A phenylalanine on a hydrophobic helix marks this site on a nitroreductase from Chloroflexota. In the starting nanobody (VHH), side chains from the framework and all three CDR loops gather around its ring.

Target sequence: MNKFGNYLSEVFKENFKLIKYFSKFHLWVLRISKYTFLNSLIGIPVLVLITTGRSSGKERYAPLTYFPDEDSFMIVASNGGNKIPPNWYRNLIKQDLVNVIINNENYKCTYNVLESEEREIAWIKINKIYSKYSEYEEISGRVIPVIKLTPIN

Starting nanobody: QVQLVESGGGLVQAGGSLRLSCAASGYTSSILARGWFRQAPGKEREGVAAMNLNTGRTLYADSVKGRFTISRDKGKNTVYLQMDSLKPEDTATYYCAAAIRVGPGLLGYQWGQGTQVTVSS

Folding the sequences together gives this model.
Amino acid sequence: MNKFGNYLSEVFKENFKLIKYFSKFHLWVLRISKYTFLNSLIGIPVLVLITTGRSSGKERYAPLTYFPDEDSFMIVASNGGNKIPPNWYRNLIKQDLVNVIINNENYKCTYNVLESEEREIAWIKINKIYSKYSEYEEISGRVIPVIKLTPIN
Amino acid sequence: QVQLVESGGGLVQAGGSLRLSCAASGYTSSILARGWFRQAPGKEREGVAAMNLNTGRTLYADSVKGRFTISRDKGKNTVYLQMDSLKPEDTATYYCAAAIRVGPGLLGYQWGQGTQVTVSS
């Protein structure tokens, strides 16, 4: 990681004091518009992941871009290249099931953190759509998790 | 990189009107949406109004529809909240907000310092 990667990490730290409000604006406009306002970022669709805070026990809501994969949805725990994974990922791995809101519909999902060849295949597909994730991985100094969310019957 | 400054708060009688302003400075071309939130004592901060800066589309909380209007002056990088037919329950600290592109594929959110609106009976 060079000076450029350290600079981006420091910029993210400077915005940390706003994290409790990070998604509040986005969550509100999604909900009140029935998922028609800011429901995509740069042409990539957005879902809301619902986890249970691992310390607080409270529901946590994270608007995330996602990548459809057959009957499943892939999300990426990049945290914008931060060395620390996002809180929603740290919550998710403590749970067996998660809830996801897509197009104003709630889905209960299992998840699989992709590994090895499956992760690499998914990573290539995702980077064809949004190539900046590879840059985030280089900056973060970690392997960025790719999570496959699968709705249950 | 984006600073938001609210103004226009104050004391007003029920039934009166007030106009809030929110001036943006810095990397304003990176702002995708602007909005207004409010927080009354002992309550959670709640959404009031929002505008998509690319499409001009607006959203309003049900409690303020028909009474409040969000608008903008593109030349001054300023959004307004015109508040008409004010009620005591509109008493709150009003915050402006922006959804900002802070990096490739990364959104951040900036908030103003807040301005007090008090509506007396």
């Amino acid at each position: 990681m060079n000076k450029f990667g350290n600079y981006l990490s420091e910029v993210f730290k400077e915005n940390f004091k706003l994290i409790k409000y990070f998604s509040k604006f986005h969550l509100w406009v999604l909900r009140i518009s029935k998922y028609t306002f800011l429901n995509s970022l740069i042409g990539i669709p957005v879902l809301v992941l619902i986890t249970t805070g691992r310390s607080s026990g409270k529901e946590r809501y994270a608007p995330l871009t996602y990548f459809p994969d057959e009957d499943s949805f892939m999300i990426v725990a990049s945290n914008g290249g931060n060395k620390i994974p996002p809180n929603w990922y740290r919550n998710l791995i403590k749970q067996d099931l998660v809830n996801v809101i897509i197009n104003n519909e709630n889905y209960k999902c299992t998840y699989n953190v992709l590994e090895s060849e499956e992760r690499e295949i998914a990573w290539i597909k995702i980077n064809k759509i949004y190539s900046k994730y590879s840059e985030y991985e280089e900056i973060s100094g970690r392997v960025i998790p790719v999570i496959k969310l699968t709705p249950i019957n | 990189q984006v600073q938001l400054v609210e103004s226009g708060g104050g004391l007003v009688q029920a039934g009166g009107s007030l106009r809030l302003s929110c001036a943006a400075s810095g990397y304003t071309s990176s702002i995708l949406a602007r909005g207004w939130f409010r927080q009354a004592p002992g309550k959670e901060r709640e959404g009031v109004a929002a505008m998509n800066l690319n499409t001009g589309r607006t959203l309003y909380a049900d409690s303020v529809k028909g009474r409040f209007t969000i608008s903008r002056d593109k030349g001054k990088n300023t959004v307004y909240l015109q508040m008409d037919s004010l009620k005591p329950e509109d008493t709150a600290t009003y915050y402006c907000a922006a959804a900002i592109r802070v990096g490739p594929g990364l959104l951040g959110y900036q908030w103003g310092q807040g301005t007090q609106v008090t509506v007396s009976s």

All structures and binding outcomes here come from a prediction model, not from measurement. Residues are numbered sequentially along each chain, with no antibody scheme, which makes the central phenylalanine target Phe25. Each variant is built on and compared with the reference, meaning the best design so far.

Leu107Gly removes a CDR3 side chain that rests on target Leu41. The predicted grip on the target tightens, and this variant becomes the reference. Gly107 has no lasting contact, but binder Ala33 gains target Leu38, and binder Pro104 gains target Tyr133 while losing a backbone hydrogen bond to Tyr130. The smaller residue may let the loop settle differently.

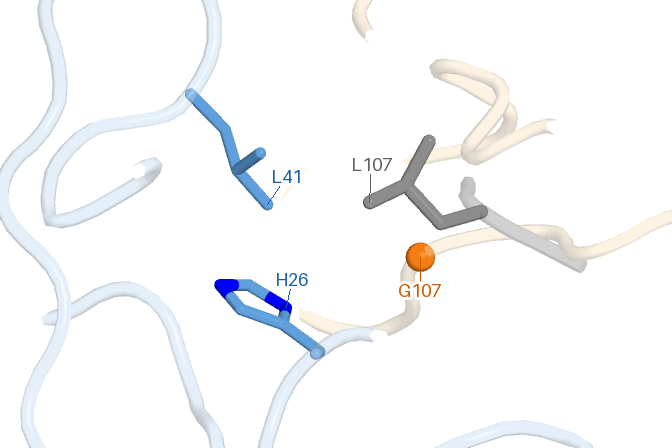
Leu107Gly beside target His26 and Leu41, with the old side chain in gray, the new one in orange and target residues in blue. Here and below, any dashes link polar atoms that lie close in one sampled model; the description keeps to bonds found in a majority of the models.

Arg57Ser shortens a CDR2 residue that hydrogen-bonds to target Thr36, including its backbone. Set against the reference, the variant is a weaker predicted binder. The model cannot place it reliably, so the idea that this reference depends on those bonds is only an inference.

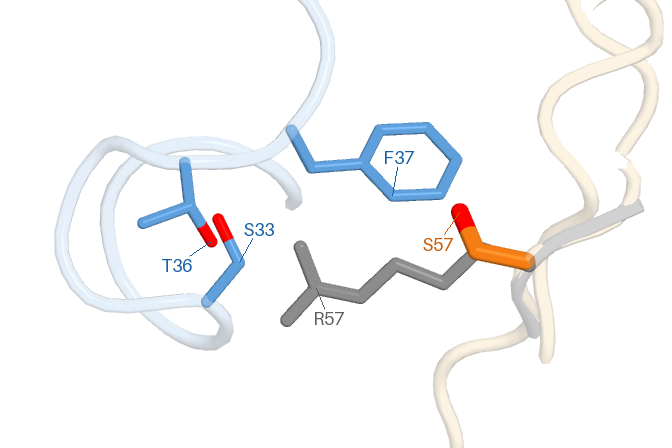
Arg57Ser beside target Ser33, Thr36 and Phe37.

Gly108Tyr adds a ring at a CDR3 position with no consistent target contact. The change is predicted to weaken binding. No dependable bound structure emerges; perhaps the loop, as it currently lies, cannot accommodate the ring.

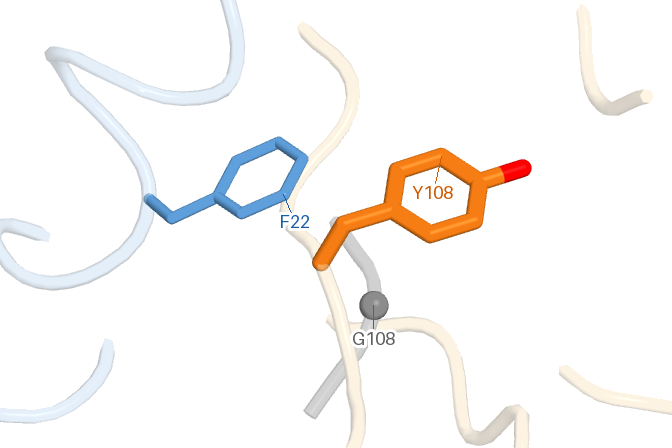
Gly108Tyr near target Phe22.

Gly35Arg and Gly105Arg come together. In CDR1, Gly35 grazes target Phe25, while in CDR3, Gly105 grazes target Thr65 and Tyr133. The predicted result is a large loss, with no well-defined complex. Long, charged side chains could crowd either spot, and their effects cannot be separated.

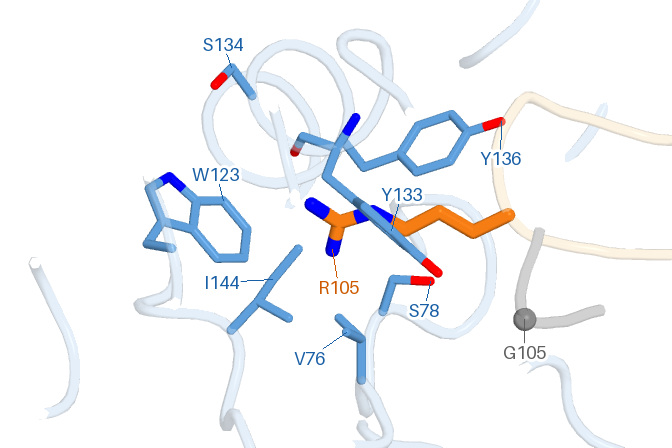
Gly105Arg, with the variant laid onto the earlier design's pose, near target Ser78, Tyr133 and Tyr136.

Arg57Tyr and Leu59Ile alter CDR2, where the arginine bonds to target Thr36 and the leucine lies against target Val29, Ile32, Ser33 and Phe37. Their computed effect on binding is strongly detrimental. The docking is too uncertain to show whether the ring, the branched isoleucine or the combination is responsible.

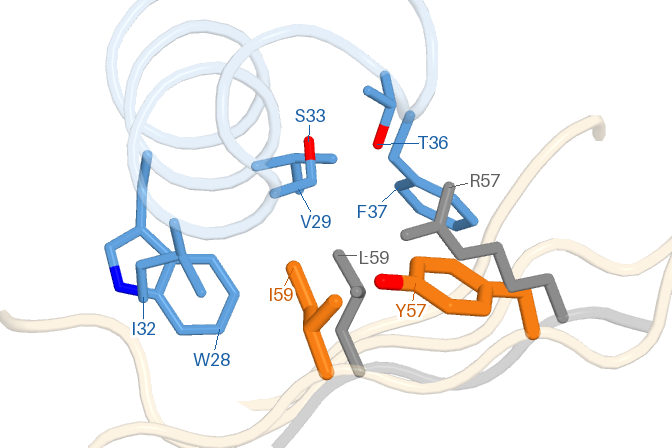
Leu59Ile and Arg57Tyr beside target Val29, Ile32, Ser33, Thr36 and Phe37.

Arg101Phe replaces a charged CDR3 residue that leans on target Ile42. Afterward, the binder is expected to hold on more tightly, and the change is carried forward. Phe101 keeps Ile42 and adds target Tyr130. An aromatic ring probably suits this largely nonpolar patch better than a positive charge does.

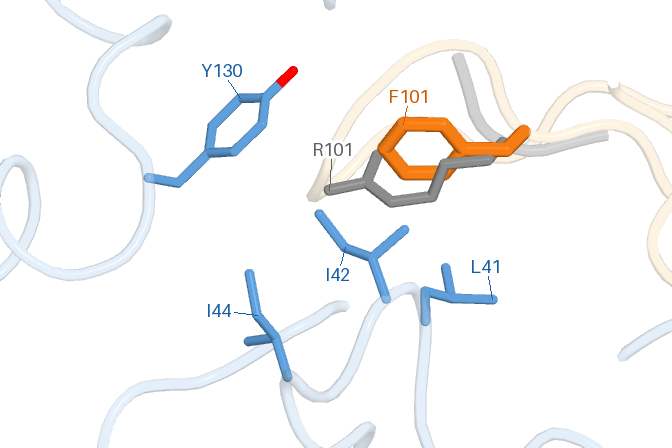
Arg101Phe among target Leu41, Ile42, Ile44 and Tyr130.

Arg34Met and Tyr109Leu are made together. Arg34, in CDR1, only brushes target Phe25; Tyr109, in CDR3, contacts target Phe22, Ser23 and His26, with a hydrogen bond to the histidine. The modelled grip tightens greatly, and both changes enter the reference.

The binder shifts on the target. Met34 makes no persistent contact, while Leu109 sits against target Tyr21 and Phe25 and forms a backbone-to-backbone hydrogen bond with target Leu18. Binder Ala33 gains target Phe25 as Ala97 loses it, Phe101 reaches target Phe22, and the Pro104 backbone bonds to target Tyr136. A closer fit along the helix is plausible, but neither change can take the credit alone.

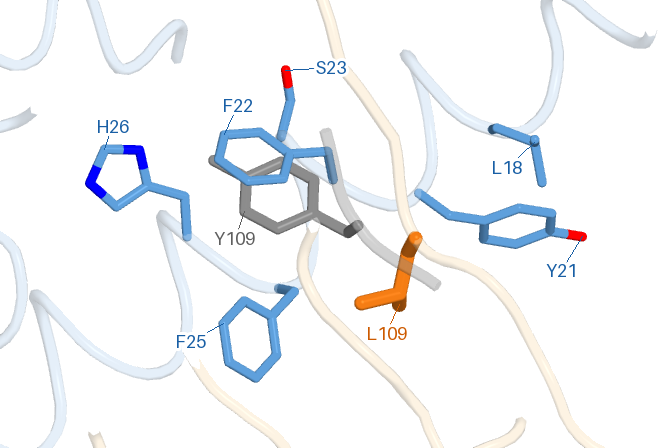
Tyr109Leu beside target Leu18, Tyr21, Phe22, Ser23, Phe25 and His26.

Leu59Val is paired with Gly108Tyr. Leu59 covers target Val29, Ile32, Ser33 and Phe37, and Gly108 now skims target Leu18, Ile19 and Phe22. The variant is a stronger predicted binder and becomes the reference.

Val59 keeps all of the leucine's partners except Ser33, and Tyr108 spreads over target Val11, Asn15, Leu18 and Ile19. Among other adjustments, binder Leu32 gains target Phe22 as Phe101 loses it, and Arg57 gives up its bond to the target Thr36 backbone. The same tyrosine was unfavorable earlier, so the shifted pose may have given it a surface to cover, though the valine's share is unknown.

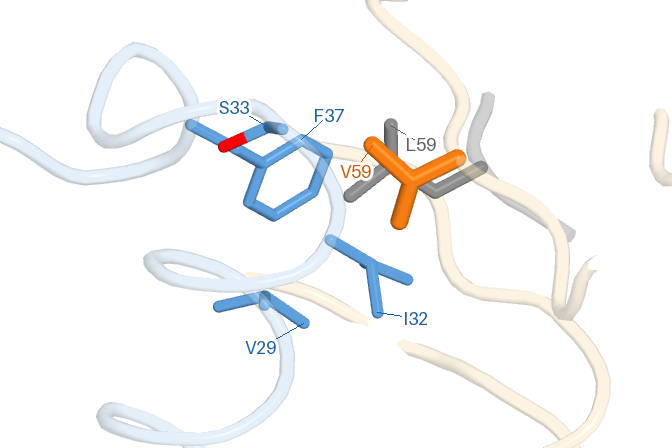
Leu59Val beside target Val29, Ile32, Ser33 and Phe37.

Phe101Asp puts a short acid in place of the ring that contacts target Leu41 and Ile42. The change is predicted to weaken binding sharply. Asp101 hardly reaches Ile42, binder Val102 and Leu106 lose target Val11, and Tyr108 loses target Asn15. With both arginine and aspartate faring worse than phenylalanine, this position appears to favor nonpolar bulk.

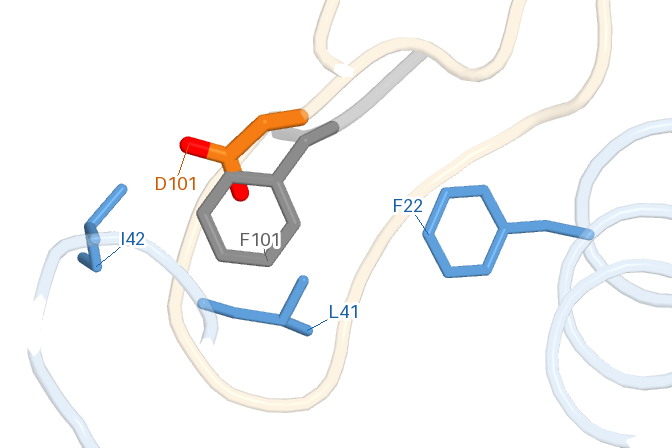
Phe101Asp near target Phe22, Leu41 and Ile42.

Val59Tyr and Gly107Phe introduce two rings. Val59 contacts target Val29, Ile32 and Phe37, and Gly107 lightly touches target Ile19 and Phe22. The computed outcome is a large loss. The model settles on no clear arrangement, so crowding at either position is possible but unconfirmed.

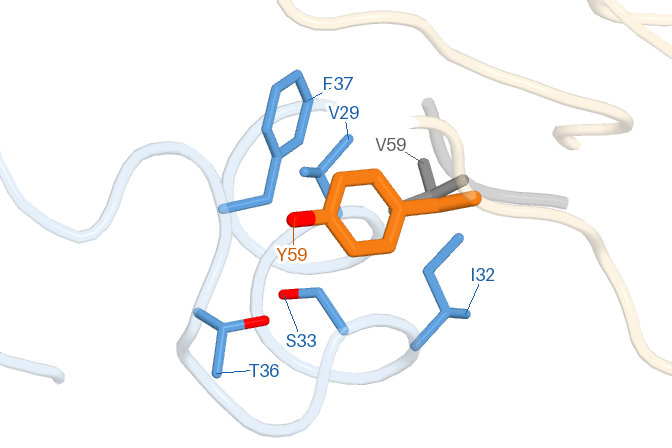
Val59Tyr beside target Val29, Ile32, Ser33, Thr36 and Phe37.

Arg57Tyr returns on its own, with the arginine now bonding to target Thr36 and resting on target Phe37. Its predicted effect on binding is neutral, and the reference stands. Tyr57 reproduces both interactions, while binder Val59 trades target Val29 for Ser33. A positive charge seems unnecessary here.

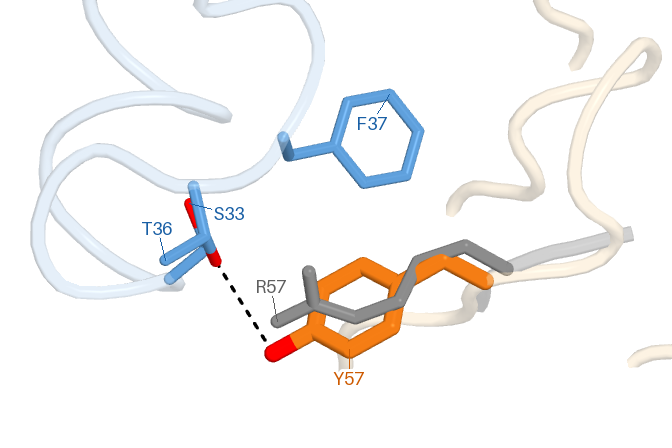
Arg57Tyr beside target Ser33, Thr36 and Phe37.

Arg57Ser is also revisited, shortening the same partner of target Thr36 and Phe37. The binder is expected to hold on about as tightly as the reference, which keeps its arginine. Ser57 loses the hydrogen bond and makes only glancing contact with target Phe37. Since this change was costly earlier, the contacts acquired in between may have made the bond dispensable.

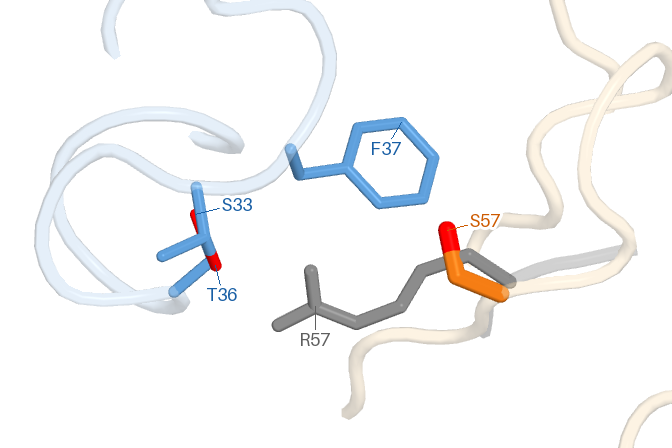
Arg57Ser near target Ser33, Thr36 and Phe37.

Gly107Val adds a branched side chain where the glycine skims target Ile19 and Phe22. The predicted grip loosens. Val107 and binder Leu109 both meet target Phe22, and Leu106 gains target Leu8. However, binder Leu32 loses Phe22, and Ala33 and Ala99 lose target Phe25. A side chain here may prop the binder away from the central ring, which fits the earlier preference for glycine over leucine.

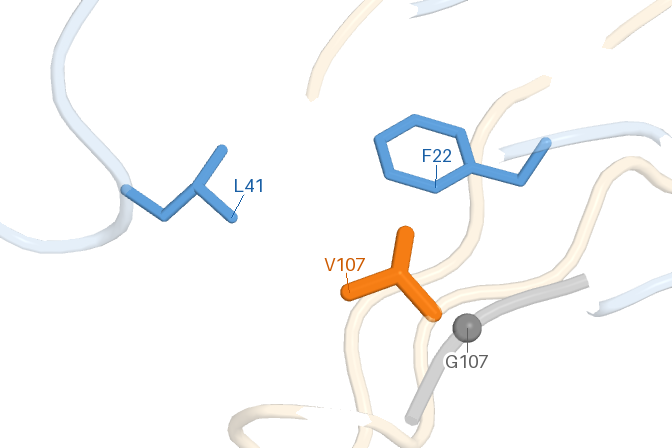
Gly107Val near target Phe22 and Leu41.

Gly103Ala adds a methyl group to a CDR3 residue in faint contact with target Tyr130 and Tyr136. The variant is a weaker predicted binder than the reference. Ala103 does sit against Tyr136, while binder Leu106 exchanges target Gly80 for Leu8. These contacts do not clearly explain the loss; the loop may need glycine's backbone freedom.

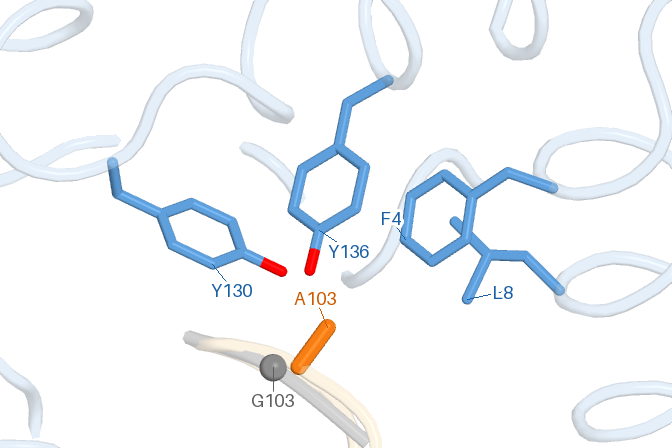
Gly103Ala among target Phe4, Leu8, Tyr130 and Tyr136.

Ala33Phe enlarges a CDR1 residue that sits against target Phe25. The change is predicted to weaken binding greatly. Phe33 keeps Phe25 and adds target Val29 and Leu38, but binder Leu32 loses target Phe22 and framework Trp111 loses target Tyr21. The ring probably acts as a wedge, gaining local contact at the expense of the wider fit.

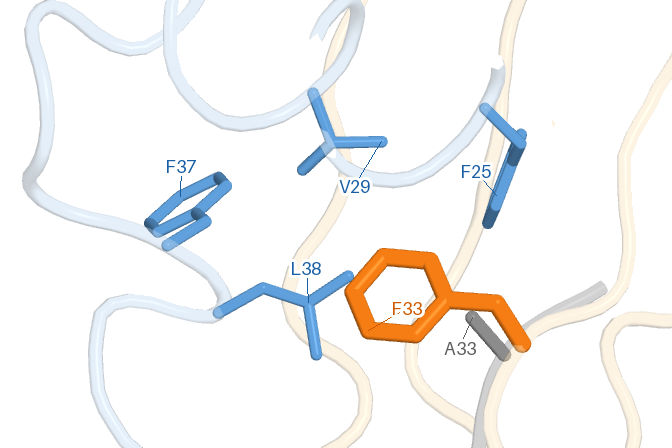
Ala33Phe among target Phe25, Val29, Phe37 and Leu38.

The best design overall carries Arg34Met, Leu59Val, Arg101Phe, Leu107Gly, Gly108Tyr and Tyr109Leu. It is predicted to bind far better than the starting nanobody, and its interface is modelled with confidence.

Final nanobody: QVQLVESGGGLVQAGGSLRLSCAASGYTSSILAMGWFRQAPGKEREGVAAMNLNTGRTVYADSVKGRFTISRDKGKNTVYLQMDSLKPEDTATYYCAAAIFVGPGLGYLQWGQGTQVTVSS

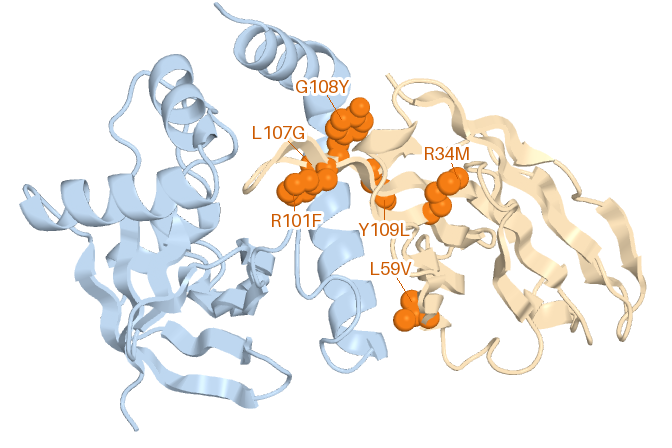
The final complex, with the target in pale blue, the binder in pale orange and side chains that differ from the start as orange spheres.

The predictions favor a mostly nonpolar binder surface that leaves room for target Phe25. Binder Ala33, Ala50 and Ala99 offer small side chains around that ring, and framework Phe37 contacts both it and target Trp28. Binder Leu32 and Trp111 cover target Phe22 and Tyr21, while a compact aliphatic residue such as Val59 suits target Val29, Ile32 and Phe37.

In CDR3, the favored arrangement has an aromatic residue at 101 against target Leu41 and Ile42, Pro104 near target Tyr130 and Tyr133, and Leu106 and Tyr108 over the patch around target Val11 and Ile19. Leu109 lies on target Tyr21 and Phe25. Backbone hydrogen bonds from binder positions 104, 105 and 109 reach target Tyr136, Gly80 and Leu18, respectively. The support for Met34, Val59, Tyr108 and Leu109 comes only from paired changes, and binder position 57 tolerates tyrosine or serine only in the later reference.

The predictions argue against charge at binder position 101, a large ring at 33, and replacing the glycines at 103 and 107. They also disfavor arginines at 35 and 105 together. Added bulk is worth avoiding wherever it costs the close fit around target Tyr21, Phe22 and Phe25.